# Changing a minibinder against a thioredoxin family protein, step by step

The target is a thioredoxin family protein from Burkholderiales genera incertae sedis.

Target sequence, possibly a single domain: MLAHGGARSAGLPVSYRAIVVQPTGLPTHAEFDLRPAIDQARREKKSLYVYLGADDCPYCRRYEAFLAQNAGELLPHFAGYLIVDLRSSLKISSKALIIRTNLGALPYAEFQRTIGDERARLLVYPSVWLLDTEVKPLMQMPAGTGTFQTVPEQLEILNLVQ

Starting binder: MTRRERRILRRKYRFGKREFKFRIREIEARGYEDLDEAREVLENILRLVATGLGDVYKLIEEASKGESIEEFKEGFDEVMDYIEENYLR

Here is the predicted structure of the unmutated complex.
């Protein structure tokens, strides 16, 4: 829950026009269903940019602020991506977090292993993946650590898979 | 692996080698060894390159155990050589 007194809204900046995915199945589990976004990406012939952020996560707010402050320069380079904003929370256990794709529903750790994320045993916010419409990983963006969060670096990275 | 996947991996590979070299040189130019920063640079670059290559992540963990910038350079090269040999040749 956001702090009283004007906490910044969680999630990707509105200018990015992301498809927001809220979890279902609470409180037993939190299922994020990527299938509608995958179907839309196929229709639009786009790759997927998938953001997993948490509402009480300072690193998420920092990355989201970087995107907002630099939207003019960054947005054109997202044109080849359908942008997906998975709205999680630090209150959600990693064992309860489920990612559903056209290939089935996987617990978060198992999903991470299928996309090659070396941190598969850890739920880390924020997380960013670039996926094709077959849910195959194209690249994991280095987000949440501060490394490569300059405009030139982000532009080069976004263009590596386009 | 498809042709497209191999092309993307080759681009990531070239980016990773260039970026690691530049960032390590910046760290070395400071006149002291910031091993925590060097490890972070190594891990972030290798995770970017190795996305989707599940067998590589254990090699990244081993490279991260380096105790000097020279060991990080050696570990980085070992992981990149593995990627080239197993995925790009």
């Amino acid at each position: 829950m956001l702090a009283h007194g004007g906490a910044r809204s969680a999630g990707l900046p509105v200018s990015y026009r992301a498809i927001v995915v809220q979890p279902t199945g609470l409180p037993t589990h939190a299922e994020f269903d990527l299938r509608p976004a995958i179907d839309q990406a196929r229709r639009e012939k786009k790759s997927l940019y998938v953001y997993l952020g948490a509402d009480d996560c300072p690193y998420c707010r920092r990355y989201e602020a970087f995107l907002a402050q630099n939207a003019g320069e960054l947005l054109p380079h997202f044109a080849g991506y359908l942008i997906v904003d998975l709205r999680s929370s630090l209150k959600i256990s990693s064992k309860a977090l489920i990612i559903r794709t056209n290939l089935g529903a996987l617990p978060y750790a198992e999903f991470q292993r299928t996309i090659g994320d070396e941190r598969a045993r850890l739920l880390v916010y924020p997380s960013v993946w670039l996926l094709d419409t077959e849910v195959k990983p194209l690249m994991q963006m280095p987000a949440g650590t501060g490394t490569f969060q300059t405009v030139p670096e982000q532009l080069e990275i976004l263009n590596l898979v386009q | 692996m498809t042709r497209r996947e191999r092309r993307i991996l080759r681009r990531k590979y070239r980016f990773g080698k260039r970026e690691f070299k530049f960032r390590i040189r910046e760290i070395e130019a400071r006149g002291y060894e910031d091993l925590d920063e060097a490890r972070e640079v190594l891990e972030n670059i290798l995770r970017l390159v190795a996305t989707g290559l599940g067998d590589v992540y254990k090699l990244i963990e081993e490279a991260s155990k380096g105790e000097s910038i020279e060991e990080f350079k050696e570990g980085f090269d070992e992981v990149m050589d593995y990627i080239e040999e197993n995925y790009l040749r």

All structures and outcomes here come from computation, and none is measured by experiment.

## Step 1: E19D

Glu19, in the binder's first helix, rests against target Phe148, close to the like charge of target Glu153. After E19D shortens it, does the binder bind more or less avidly?

Result: Far less avidly, the prediction suggests. No reliable bound structure emerges. Aspartate keeps the negative charge, so it may lose reach toward Phe148 without easing the repulsion. The starting design remains the parent, the best so far and the basis for the next change.

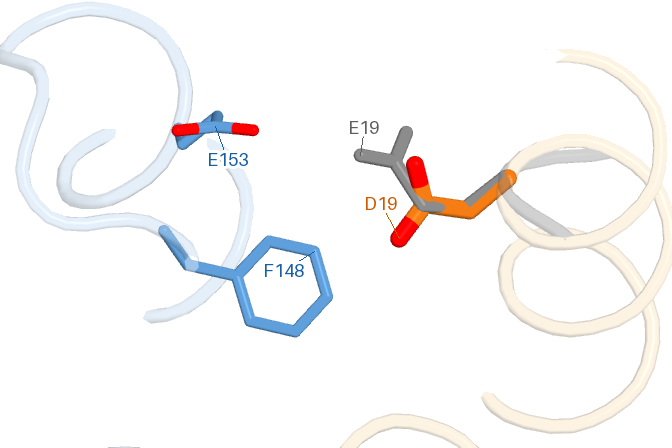
E19D overlaid on the parent's pose, with the old side chain gray, the new one orange, and target Phe148 and Glu153 blue. Only one of the repeated predictions is pictured each time, with dashes for its possible hydrogen bonds; the text goes by what most predictions agree on, which may be fewer bonds.

## Step 2: Y57F

Tyr57, in the binder's third helix, only grazes target Glu118. Would Y57F, which removes its hydroxyl, be a gain or a loss for binding?

Result: A predicted gain, and this becomes the parent. Phe57 lies against target Gly116 and Asp117, while binder Arg47 gains a salt bridge to Asp117 and other contacts shift. The less polar ring may settle more easily against this target loop.

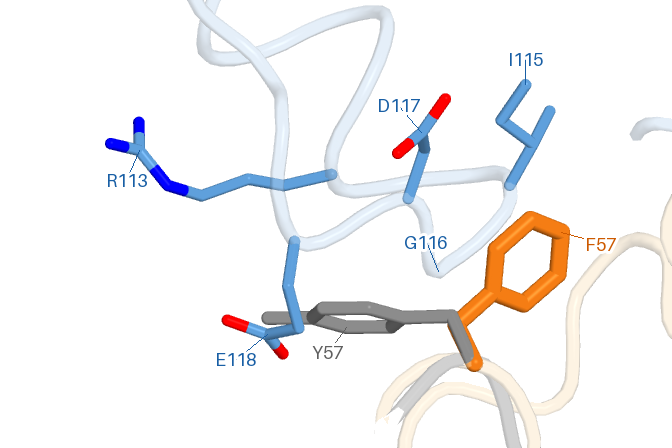
Y57F beside target Gly116, Asp117 and Glu118.

## Step 3: K12H

Lys12, in the binder's first helix, hydrogen-bonds to the backbone of target Leu138 and lies along target Met139 and Leu160. Verdict on K12H?

Result: Strongly detrimental to predicted binding, so Lys12 stays. The variant has no trustworthy placement on the target. Histidine's short, stiff ring probably cannot reach across the nonpolar side chains to the backbone as lysine does.

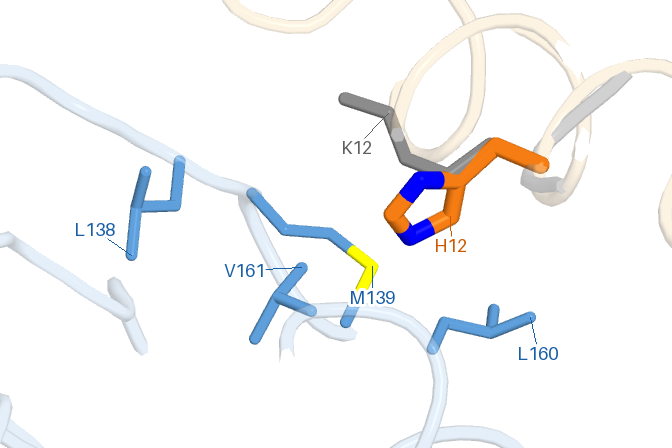
K12H overlaid on the parent's pose, near target Leu138, Met139 and Leu160.

## Step 4: I8V

Ile8, in the binder's first helix, touches target Val161. Does trimming one carbon with I8V make this a weaker binder?

Result: Yes, weaker as modelled, and Ile8 is retained. Valine still touches Val161, but binder Lys12 loses contact with target Leu160, and binder Glu40 loses a hydrogen bond to target Thr145. The smaller side chain may alter how the binder sits.

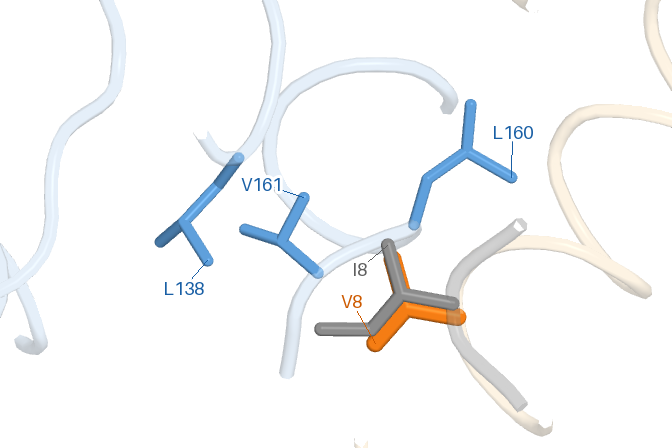
I8V with target Leu138, Leu160 and Val161.

## Step 5: T51R

Thr51, in a binder loop, nestles among target Ile115, Pro137, Leu138 and Met139 and hydrogen-bonds to the backbone of target Gln140. Is binding better after T51R, or not?

Result: Not. It is predicted to be much worse, with no dependable complex, and the parent stands. A long, charged arginine probably fits poorly in this mostly nonpolar spot.

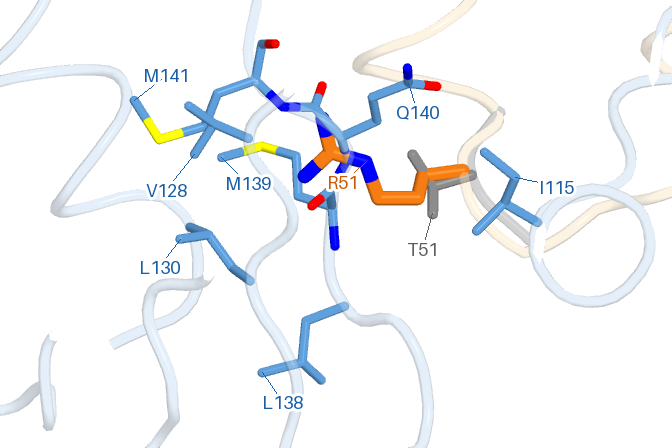
T51R overlaid on the parent's pose, among target Ile115, Leu138, Met139 and Gln140.

## Step 6: K12E

K12E reverses the charge of binder Lys12, which reaches past target Met139 and Leu160 to the backbone of Leu138. Would you keep this variant or drop it?

Result: Drop it; computed binding suffers badly, and the binder's placement is uncertain. Glutamate is shorter than lysine and cannot donate a hydrogen bond to a backbone carbonyl. Together with histidine, it suggests a need for a long, positive donor.

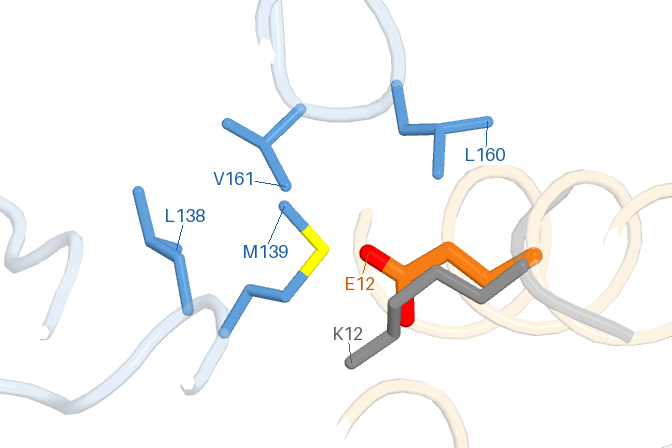
K12E overlaid on the parent's pose, near target Leu138, Met139 and Leu160.

## Step 7: L48I

Leu48, in the binder's second helix, meets a hydrophobic patch of target Met139, Pro142 and Ile157. After L48I, does the binder hold on more or less avidly?

Result: More avidly, by prediction, and the change carries forward. Ile48 touches the same residues, while binder Asn44 loses contact with Pro142. Isoleucine's branching may suit the patch, but the contacts do not explain the gain.

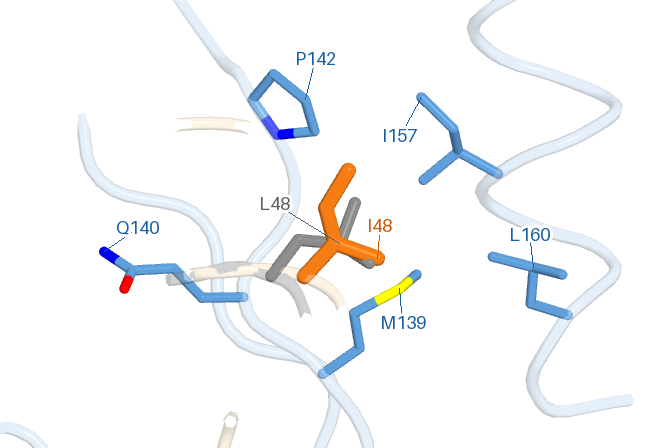
L48I against target Met139, Pro142 and Ile157.

## Step 8: F15V

Phe15, in the binder's first helix, covers Glu156, Ile157 and Leu160 on a target helix. Would F15V be a gain or a loss?

Result: A large predicted loss, so Phe15 stays. No convincing complex is found. Valine is also hydrophobic, but probably too small to cover the surface that the ring spans.

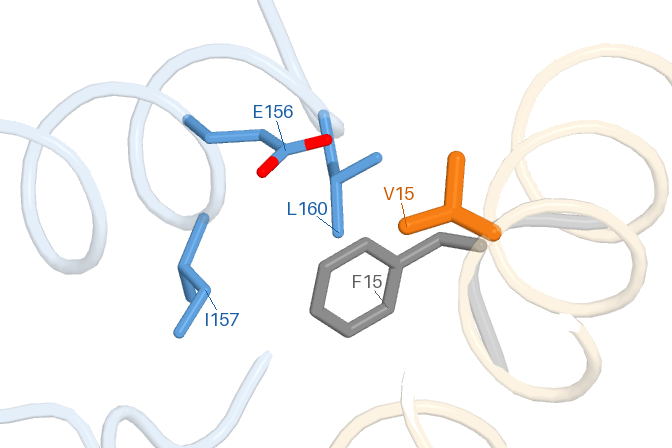
F15V overlaid on the parent's pose, facing target Glu156, Ile157 and Leu160.

## Step 9: R23N

Arg23, in the binder's first helix, leans on target Phe148 and forms a salt bridge with target Glu153. What is the verdict on R23N?

Result: Highly detrimental in the model, and the parent is unchanged. The bound arrangement is unresolved, but a short, neutral asparagine would give up the salt bridge and probably the ring contact too.

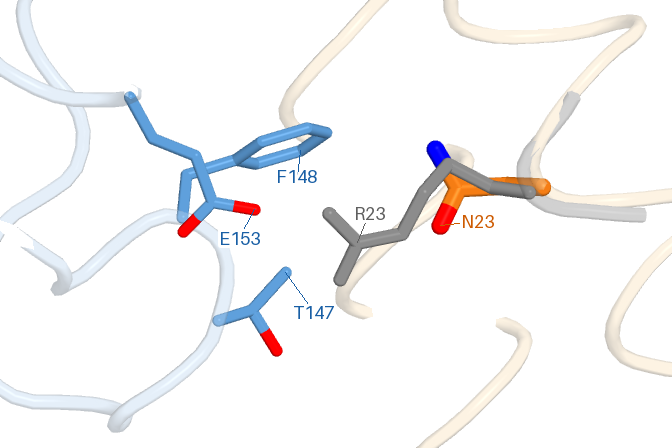
R23N overlaid on the parent's pose, near target Phe148 and Glu153.

## Step 10: R23I/F57L

Binder Arg23 engages target Phe148 and Glu153, while binder Phe57 lies against target Gly116, Asp117 and Arg119. Does R23I/F57L, which makes both aliphatic, give a weaker binder?

Result: Yes, one expected to be much weaker, and neither change is kept. The variant cannot be placed reliably. Losing the salt bridge is again a plausible cause, though the two changes cannot be judged separately.

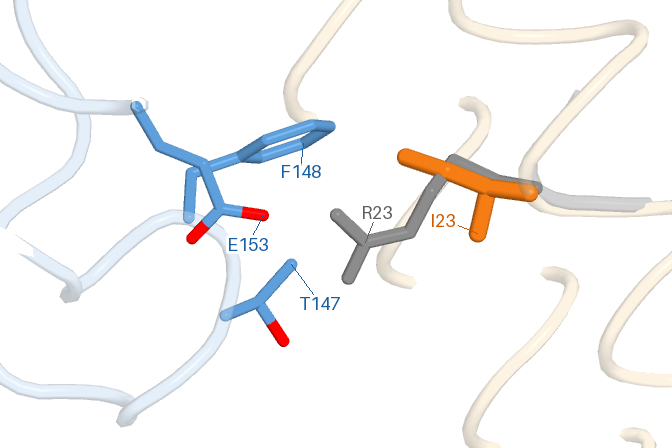
R23I overlaid on the parent's pose, beside target Thr147, Phe148 and Glu153.

## Step 11: R23F/R47F

Arg47, in the binder's second helix, now touches target Gln140 and sits near the like charge of target Arg119. R23F/R47F puts phenylalanine both there and in place of binder Arg23, the partner of target Glu153. Is binding better, or not?

Result: Not. Predicted binding is far worse, without a credible complex, and the pair is discarded. Every variant lacking Arg23 has fared badly, which points to its salt bridge, although Phe47 may contribute.

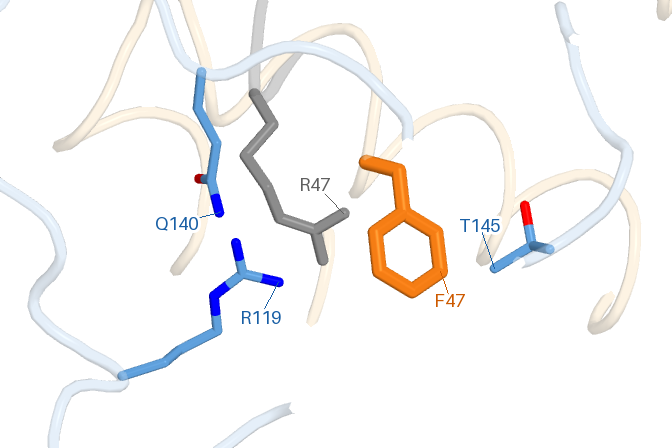
R47F overlaid on the parent's pose, near target Arg119, Gln140 and Thr145.

## Step 12: N44V/R47Q

In the binder's second helix, Asn44 touches target Phe148, and Arg47 still lies by target Gln140 and Arg119. Would you keep N44V/R47Q or drop it?

Result: Keep it; predicted binding improves, making this the parent. Val44 contacts target Thr147 and Phe148, and Gln47 hydrogen-bonds to Gln140, though binder Thr51 loses touch with target Leu138. The benefit could come from a nonpolar neighbour for Phe148, from less repulsion with Arg119, or from both.

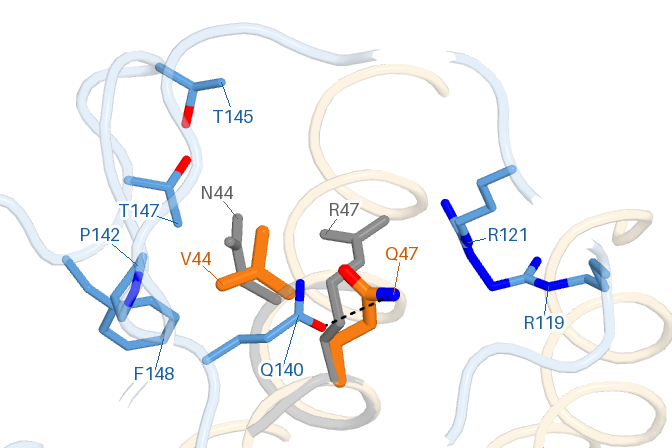
N44V/R47Q with target Arg119, Gln140, Thr147 and Phe148.

## Step 13: T51P

The binder's loop residue Thr51 now touches target Pro137 and Met139 and keeps its hydrogen bond to the Gln140 backbone. After T51P, is binding more or less avid?

Result: Much less avid, the calculation suggests, so the parent stands. No clear binding mode emerges. Proline restricts the backbone and removes its amide hydrogen, which may distort the loop.

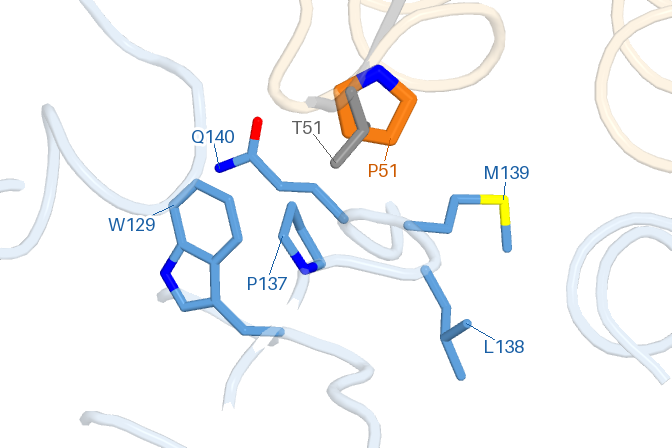
T51P overlaid on the parent's pose, beside target Pro137, Met139 and Gln140.

## Step 14: T51I

T51I keeps the branched shape of binder Thr51, next to target Pro137 and Met139, but replaces its hydroxyl with an ethyl group. Would that be a gain or a loss?

Result: A gain in computed binding, and Ile51 joins the parent. It rests against target Pro137, Met139 and Gln140, with no hydrogen bond to the Gln140 backbone. Added nonpolar contact seems to outweigh that bond, without arginine's charge or proline's constraint.

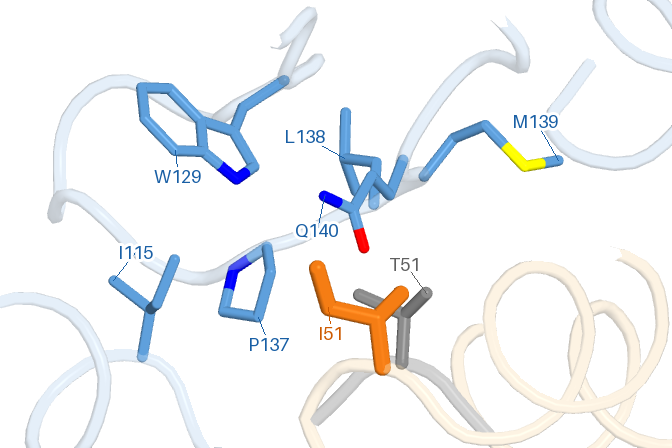
T51I among target Trp129, Pro137, Met139 and Gln140.

## Step 15: R4Y

Arg4, early in the binder's first helix, only brushes target Leu138 and Val161. Verdict on R4Y?

Result: Very detrimental, by prediction, so Arg4 remains. Tyr4 makes a hydrogen bond to the backbone of Val161, and the contacts leave the loss unexplained. An added bond does not guarantee a better design.

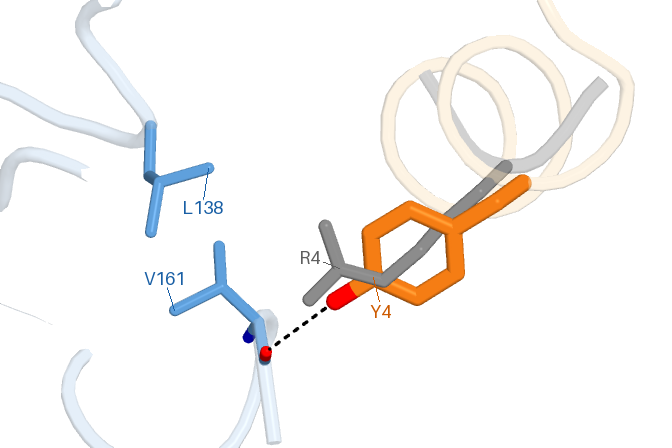
R4Y near target Leu138 and Val161.

## Step 16: R11Q

Arg11, in the binder's first helix, hydrogen-bonds to the backbones of target Asn159, Leu160 and Gln162 and lies against Leu160. Does R11Q weaken the binder?

Result: Yes, modelled binding is much weaker, and Arg11 stays. Gln11 retains only the backbone bond to Leu160. Arginine's broad, positive tip probably caps the exposed carbonyls at the end of this target helix better than a neutral amide can.

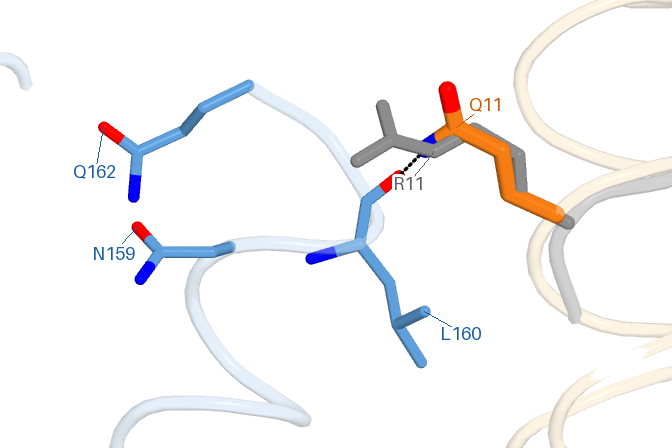
R11Q with target Asn159, Leu160 and Gln162.

## Step 17: R11K/I51P

Binder Arg11 holds the target backbone at Asn159, Leu160 and Gln162, while binder Ile51 touches target Pro137, Met139 and Gln140. Is binding better after R11K/I51P, or not?

Result: Not. It is predicted to be far worse, with no reliable complex, and both changes are dropped. Proline at position 51 already did badly alone, so this says little about whether lysine can replace Arg11.

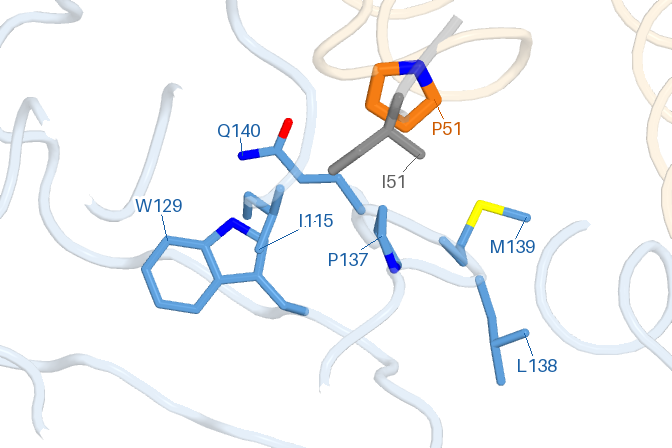
I51P overlaid on the parent's pose, near target Pro137, Met139 and Gln140.

## The final design: N44V/R47Q/L48I/T51I/Y57F

The best design is the one from step 14. It is predicted to bind far better than the start, and its interface is modelled with confidence.

Final binder: MTRRERRILRRKYRFGKREFKFRIREIEARGYEDLDEAREVLEVILQIVAIGLGDVFKLIEEASKGESIEEFKEGFDEVMDYIEENYLR

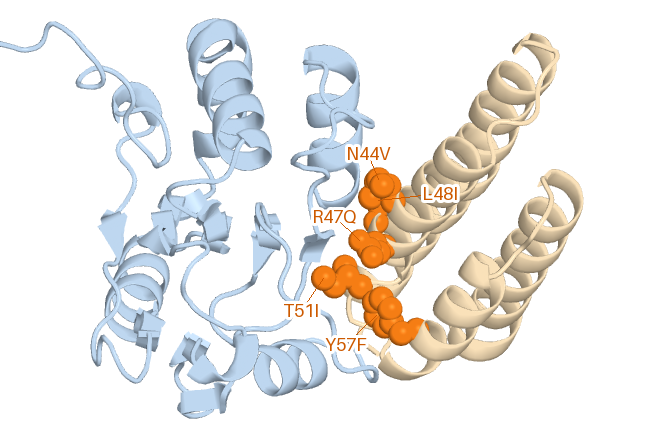
The final complex, with the target pale blue, the binder pale orange and the side chains that differ from the start as orange spheres.

## What this target wants from a binder

The predictions favor a hydrophobic centre with well-fitted side chains. Binder Phe15 supplies a large ring for target Ile157 and Leu160. Branched residues at binder positions 44, 45, 48 and 51 cover target Pro137, Met139, Pro142 and Phe148, with isoleucine preferred at 48 and 51. Isoleucine also beats valine at binder position 8, against target Val161.

Around that centre, they favor long, charged binder residues: Arg11 and Lys12 to reach the target backbone, Arg23 to pair with target Glu153, and glutamate over aspartate at 19. Binder Phe57 is preferred to tyrosine, and Val44 and Gln47 are supported only as a pair. Neither Phe57 nor Gln47 is among the final model's main contacts, so their roles are less certain.

The predictions argue against shortening the first helix's contact residues, removing its positive charges at 11, 12 or 23, putting tyrosine at 4, or placing arginine or proline at 51.